Designing a minibinder for a YokE-like PH domain

The target is a YokE-like PH domain-containing protein from Nitrospirota.

Target sequence: MPGLMSADEIFSKAEAAAVAATGPDEKALQIDYPALKDKIRAALGDRKVALCHINKFLPEGYEDQGRFNLVLLTAGNVVFDMVIGDSYFRYDVVSVGQLDKVQVIDAMWDNKEKRREEPFLSLRLMHGEEAHLLLALDDEERASLLKFASAVTAARNPER

Starting binder: EEFNDDEDYSNIRFLNVDSEYDEEIIEKFVEKLKEKYGRDVAYDPEEYILRVYNASEGTIEFLEAIIYSYYGFNVTITRHER

The predicted pose of the binder on its target:
Amino acid sequence: MPGLMSADEIFSKAEAAAVAATGPDEKALQIDYPALKDKIRAALGDRKVALCHINKFLPEGYEDQGRFNLVLLTAGNVVFDMVIGDSYFRYDVVSVGQLDKVQVIDAMWDNKEKRREEPFLSLRLMHGEEAHLLLALDDEERASLLKFASAVTAARNPER
Amino acid sequence: EEFNDDEDYSNIRFLNVDSEYDEEIIEKFVEKLKEKYGRDVAYDPEEYILRVYNASEGTIEFLEAIIYSYYGFNVTITRHER
Repeated sequence: MPGLMSADEIFSKAEAAAVAATGPDEKALQIDYPALKDKIRAALGDRKVALCHINKFLPEGYEDQGRFNLVLLTAGNVVFDMVIGDSYFRYDVVSVGQLDKVQVIDAMWDNKEKRREEPFLSLRLMHGEEAHLLLALDDEERASLLKFASAVTAARNPER
Repeated sequence: EEFNDDEDYSNIRFLNVDSEYDEEIIEKFVEKLKEKYGRDVAYDPEEYILRVYNASEGTIEFLEAIIYSYYGFNVTITRHER
């Protein structure tokens, strides 16, 4: 089906994000890509993914802290929240029907380095004590986040 | 050092800190945050509480999103106003 992604396509997106986060010097994320591919395959199996939001943010000066996450919505309305880093992989699985609350936050933050307030968009998917967050700082990320929010909202209210 | 109660602040508590590696990642983040916010940031490594003084609600929510998106930690937030 158009727009549905396999585990291998999700791995390709994760690899592209990690490469884009990596400079040409010693600040690179140290990821074992064959192992990561195997881990993503194991987590997703033959599931198809409808949406993939990449929470990538390369904070200047945080060279040794390279973790990022991908938040996925499967065709079966299951959220996979994968955290990827140097010798690190974790994921949580939550069905959309199990979410207690969905919040969209559209706000400003004080960027001290640039001496100005800047906008951000955040989507919070809440289940018990845990929240799964999507973050958007530019127009492409905002569009991705809003598609995710719309799809989750539709899945929670499937009638008609 | 010692937490200051004379100003508005938010406590951001890191959840599921499971290893020395997790602790090291948090401490590096805190050090970088101190470079940006100076004395408006304090950290208790025993309770894993990052205290941020005089910050807007939007800034605190942004920090929550950054901590999650880049470092993979959920947090709880409590706010204290004078």

All structures and changes in binding described here are computer predictions, not laboratory measurements.

1. The binder's Thr59 hydrogen-bonds to the backbone of target Asp110, Glu61 touches target Ile105, Glu64 forms a salt bridge with target Arg124, and Phe73 grazes target Arg67. What do T59Y, E61L, E64K and F73Y do? The predicted effect is strongly negative, and the starting design remains the baseline. No reliable pose emerges, but a lysine facing Arg124 would plausibly turn attraction into repulsion.

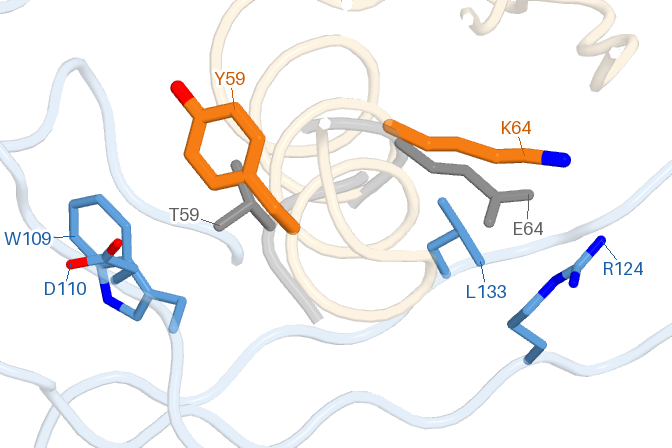
T59Y and E64K near target Trp109, Asp110, Arg124 and Leu133, with old side chains gray, new ones orange and target residues blue. In every panel, a dashed line is a polar contact in that particular model; only those that persist from model to model count as bonds in the text.

2. Binder Phe62 rests on the target's Trp109 and Phe120, Tyr68 hydrogen-bonds to its Asp81 and His132, and Phe73 is peripheral. How does a design with F62E, Y68I and F73I fare? Predicted affinity is far lower. The complex cannot be modelled with confidence, though placing a charge against aromatic rings is likely costly.

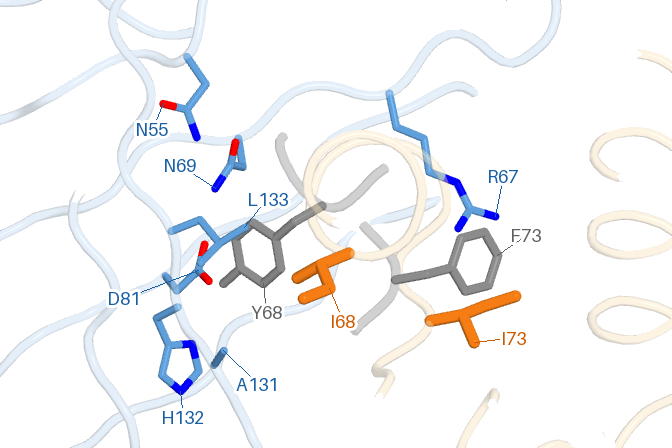
Y68I and F73I with target residues including Arg67, Asp81 and His132.

3. Binder Lys32 and Leu33 only brush target Tyr62, while Phe62 has its aromatic partners. What follows from K32A, L33F and F62L? The modelled interaction gets weaker. Leu62 keeps those partners and reaches target Leu135, but the binder's Ile66 and Ser69 lose their packing there. Leucine may fill this patch less well than a flat ring.

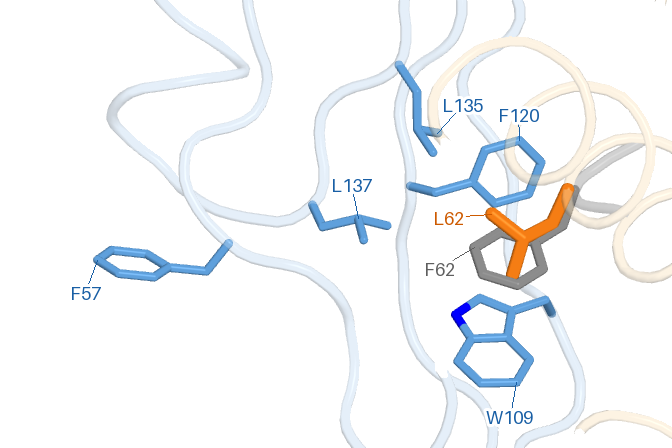
F62L among target Trp109, Phe120 and Leu135.

4. Binder Glu7 has no lasting contact, Ile25 leans on target Arg67, and Glu61 on target Ile105. What is the effect of E7V, I25K and E61D? It is predicted to be positive, and this design becomes the baseline. Val7 stays clear of the target, Asp61 still meets Ile105, and Lys25 brings a like charge near Arg67. Binder Phe62 gains target Pro59, but other contacts disappear, so the improvement has no clear explanation.

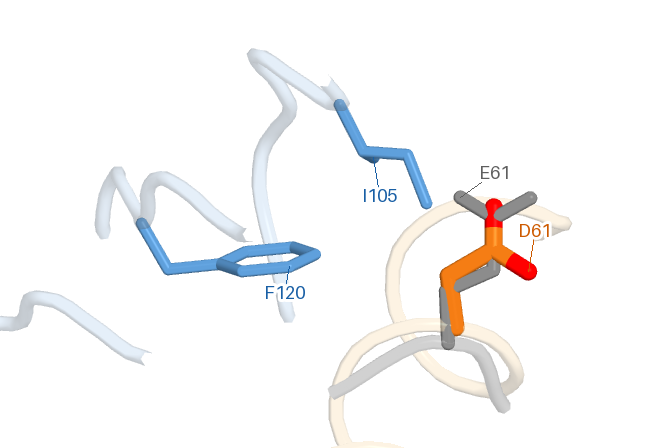
E61D beside target Ile105 and Phe120.

5. Binder Tyr37 hydrogen-bonds to the backbone of target Asp110, Glu64 pairs with target Arg124, and Ser69 skims target Leu133 and Leu135. How do Y37I, E64I and S69F compare with the baseline? The design is far inferior by the score. Phe69 packs against both leucines, but Ile37 loses the hydrogen bond and Ile64 the salt bridge. The added nonpolar contact apparently cannot replace them.

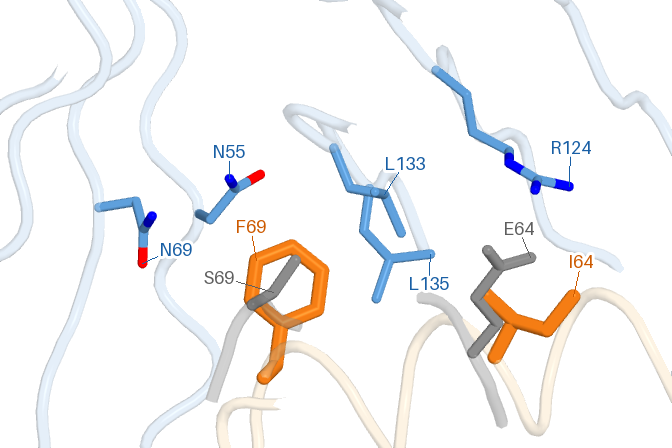
S69F and E64I near target Asn55, Arg124, Leu133 and Leu135.

6. Binder Lys36 bonds to the target's Glu113 and Gly61 backbone, Glu64 to its Arg124, and Tyr70 to its Asn55. What happens with K36Y, E64W and Y70H? Predicted affinity drops sharply. Tyr36 and Trp64 still lie against the former charged partners, and His70 hydrogen-bonds to the backbone of target Phe57. The lost salt bridges are the likeliest cause.

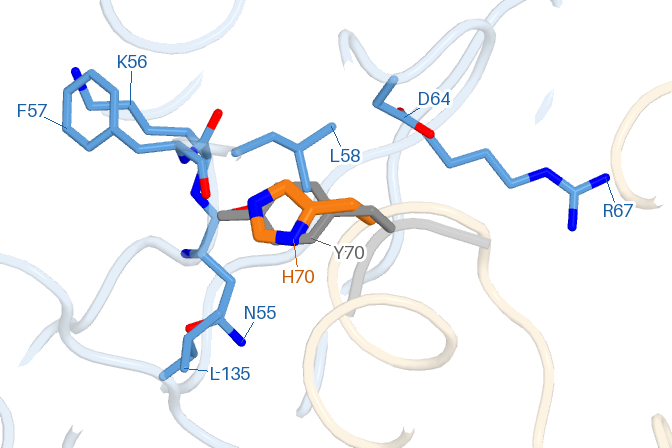
Y70H near target Asn55, Phe57 and Leu58.

7. Binder Leu15 makes no stable contact, Tyr37 bonds to the backbone of target Asp110, Tyr68 bonds to target Asp81 and His132, and Ser69 touches the target only lightly. What do L15R, Y37R, Y68F and S69Q bring? Predicted affinity is higher, and all are carried into a new baseline. Arg15 forms a salt bridge with target Glu129, while Arg37 adds one with Asp110 and keeps the backbone bond. Gln69 hydrogen-bonds to target Asn55 and the Leu135 backbone. Phe68 gives up its hydrogen bonds but still packs against target His132 and Leu133. The new polar pairings probably help, though no substitution can be credited alone.

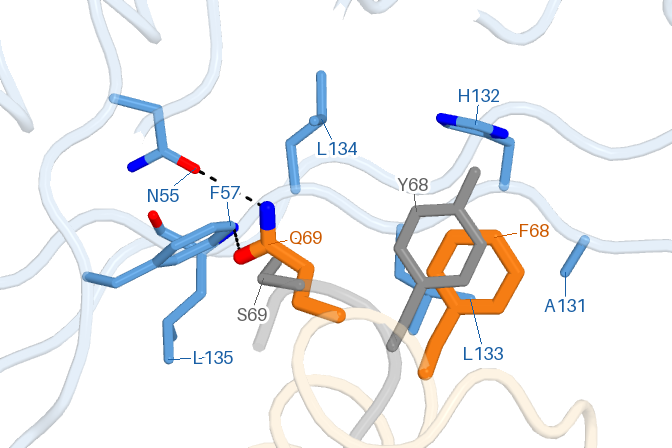
Y68F and S69Q with target residues including Asn55, His132, Leu133 and Leu135.

8. Binder Arg15 pairs with target Glu129, Leu33 contacts target Tyr62, and Phe62 sits among the target's Trp109, Phe120, Leu135 and Leu137. What comes of R15M, L33M and F62H? The predicted effect is negative. Met15 touches Glu129 without a salt bridge, Met33 loses contact, and His62 misses Leu137. Histidine may be too polar for this hydrophobic patch.

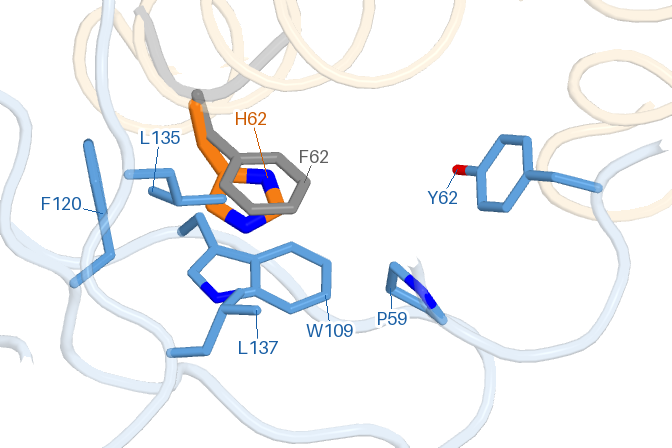
F62H among target Trp109, Phe120, Leu135 and Leu137.

9. Binder Arg15 and Glu64 hold their salt bridges, and Ile66 nestles against target Pro59, Tyr62 and Leu135. How does the design respond to R15N, E64D and I66S? The modelled interaction weakens. Asp64 still pairs with target Arg124 but no longer packs against target Leu133, Asn15 loses contact, and Ser66 only grazes Leu135. The shorter side chains seem to lack the necessary reach.

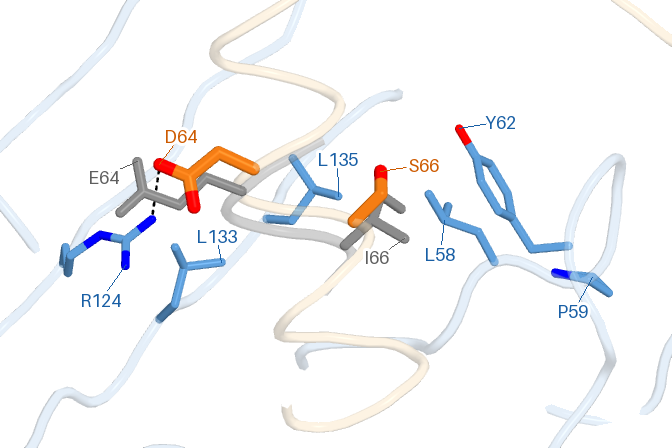
I66S and E64D near target Pro59, Tyr62, Arg124, Leu133 and Leu135.

10. Binder Lys32 lies on target Gly61 and Tyr62, Arg37 grips target Asp110, Gly58 skirts target Ala107, and Tyr70 covers target Phe57, Leu58 and Pro59. Where do K32Q, R37K, G58V and Y70M leave the design? It is inferior by the score. Val58 packs against Ala107, but Gln32 loosens, Lys37 switches to target Glu113, and Met70 trades Phe57 and Pro59 for target Tyr62. The rearranged contacts may fit the target's loops less well.

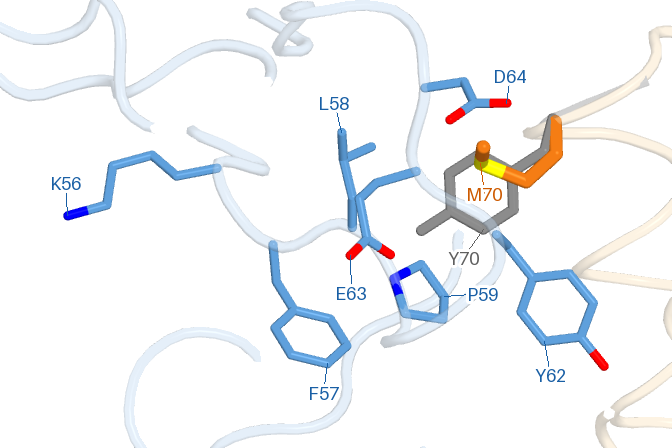
Y70M near target Phe57, Leu58, Pro59 and Tyr62.

11. Binder Phe29 rests on target Tyr62, Tyr71 just reaches it, and Glu64 pairs with target Arg124. What results from F29V, E64N and Y71N? Predicted affinity is much lower. Val29 and Asn71 have no lasting contacts, and neutral Asn64 hardly meets Arg124. Losing both the charge pair and aromatic packing probably explains the fall.

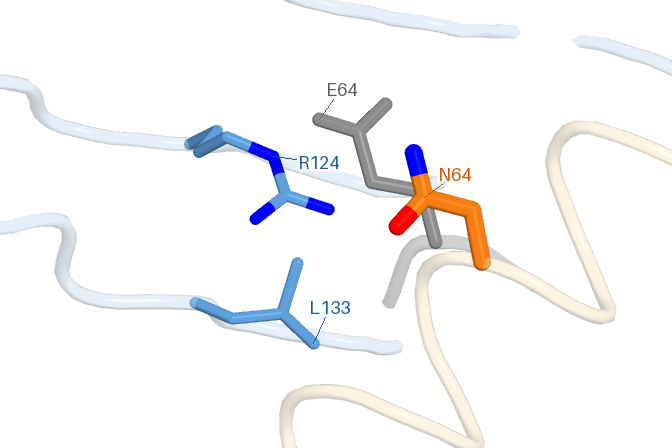
E64N beside target Arg124 and Leu133.

12. Binder Thr59 bonds to the backbone of target Asp110, Phe62 occupies the hydrophobic patch, Ala65 abuts target Leu135, and Tyr70 covers the target's Phe57 loop. What do T59I, F62W, A65R and Y70M change? The predicted effect is heavily negative, with no dependable pose. Tryptophan and arginine may crowd the interface, and isoleucine has no hydroxyl for hydrogen bonding.

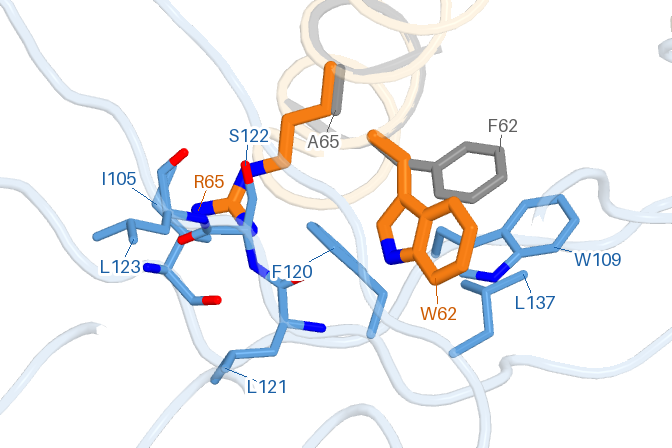
F62W and A65R laid onto the baseline's pose, near target Ile105, Trp109, Phe120 and Leu137.

13. Binder Glu64 pairs with target Arg124, Phe68 packs against target His132 and Leu133, and Gln69 bonds to target Asn55 and the Leu135 backbone. How do E64L, F68I and Q69K perform? The modelled interaction gets much weaker. Lys69 finds a salt bridge with target Asp81, but the glutamine's bonds, the ring's packing and the Arg124 pairing all vanish. The new charge pair seems a poor exchange.

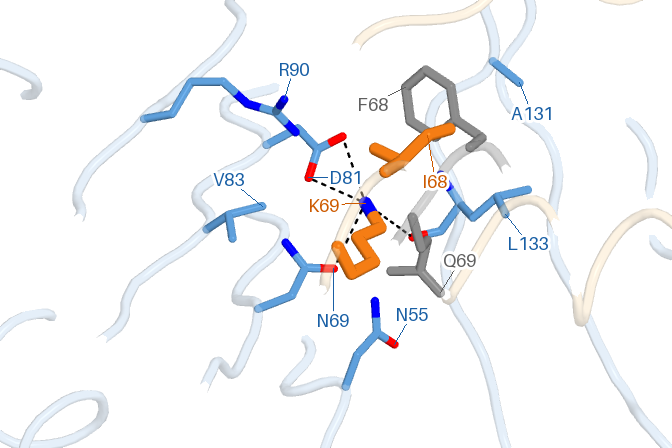
Q69K and F68I with target residues including Asn55, Asp81, Arg90 and Leu133.

14. Binder Phe29 contacts target Tyr62, Phe62 fills its patch, and Asn74 hydrogen-bonds to the backbone of target Ala131. What happens under F29I, F62H and N74S? Predicted affinity is lower. Ile29 loses contact, His62 again misses target Leu137, and Ser74 makes no hydrogen bond. Binder Arg15 also loses its salt bridge, so the cost may be spread across the interface.

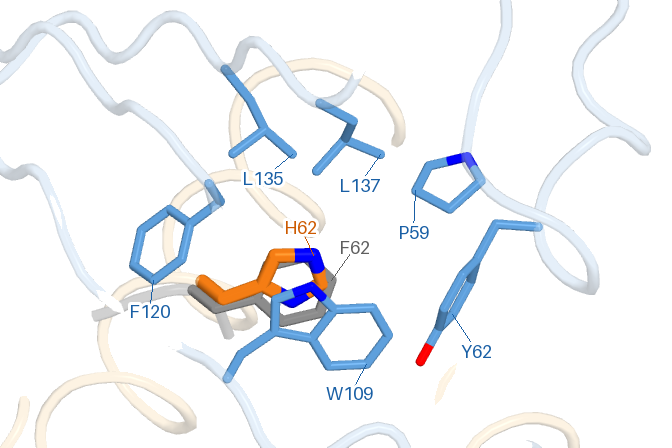
F62H with target Pro59, Tyr62, Trp109, Phe120, Leu135 and Leu137.

15. Binder Leu33 touches target Tyr62, Glu64 pairs with target Arg124, and Thr59 and Asn74 bond to the target's backbone. What is the outcome of L33K, T59N, E64A and N74Q? By the score, the design is greatly inferior. Without a trustworthy pose the cause is uncertain, although alanine cannot keep the salt bridge.

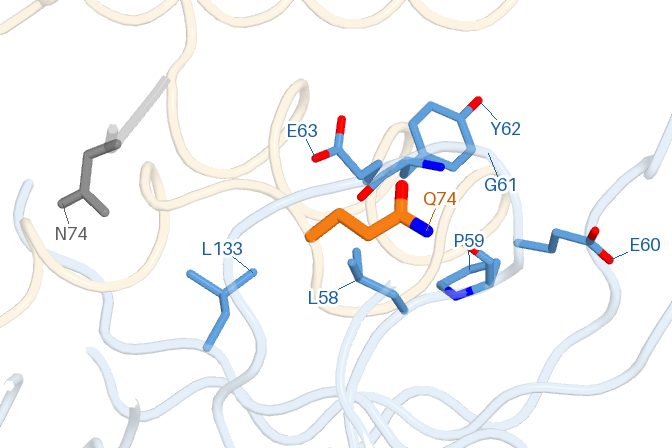
N74Q laid onto the baseline's pose, with target Leu58 through Glu63 and Leu133.

16. Binder Leu33 meets target Tyr62, Lys36 bonds to target Glu113 and the Glu60 backbone, Phe62 fills its patch, and Asn74 bonds to target Ala131. How do L33I, K36N, F62M and N74W fare? The predicted effect is strongly negative. Ile33 and Asn36 make only glancing contact, Met62 misses target Leu137, and Trp74 shifts to target Glu130. Lost polar bonds and looser packing likely add up.

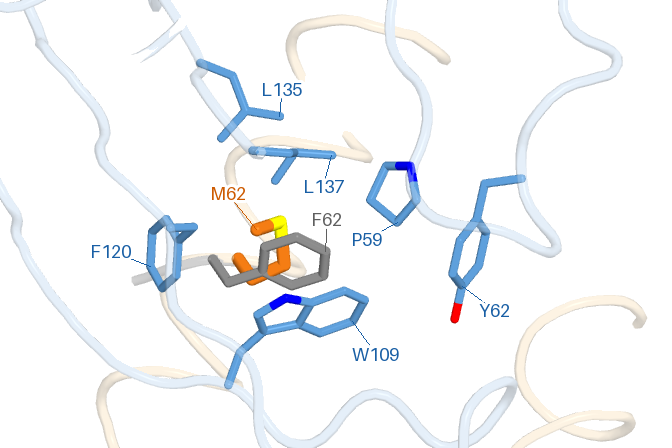
F62M among target Trp109, Phe120, Leu135 and Leu137.

The best overall is design 7, which carries E7V, L15R, I25K, Y37R, E61D, Y68F and S69Q. It is far superior to the start by the score, and its interface is predicted with confidence.

Final binder: EEFNDDVDYSNIRFRNVDSEYDEEKIEKFVEKLKEKRGRDVAYDPEEYILRVYNASEGTIDFLEAIIFQYYGFNVTITRHER

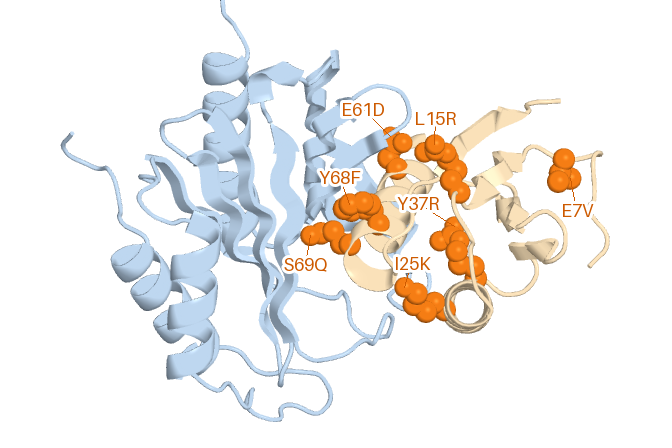
The final complex, with the target pale blue, the binder pale orange and side chains that differ from the start as orange spheres.

Because substitutions came in groups, what this target wants is inferred from patterns. The predictions favor a hydrophobic center on the binder's second helix: phenylalanine at 62 against target Trp109, Phe120, Leu135 and Leu137, small Ala65 and nonpolar Ile66 beside it, and aromatic rings at 68 and 70.

Around that center, they favor matched polar groups. Binder Glu64 pairs with target Arg124, and Thr59, Gln69 and Asn74 hydrogen-bond to the target's backbone. Binder Arg15, Lys36 and Arg37 meet target Glu129, Glu113 and Asp110, respectively, while binder Phe29 and Leu33 cover target Tyr62.

The predictions argue most consistently against replacing the binder's Phe62, Thr59 or Glu64. Every design that did so scored lower, and removing the negative charge at 64 always accompanied a large predicted loss. They also discourage trading salt bridges for nonpolar bulk, or shortening side chains that already reach a partner.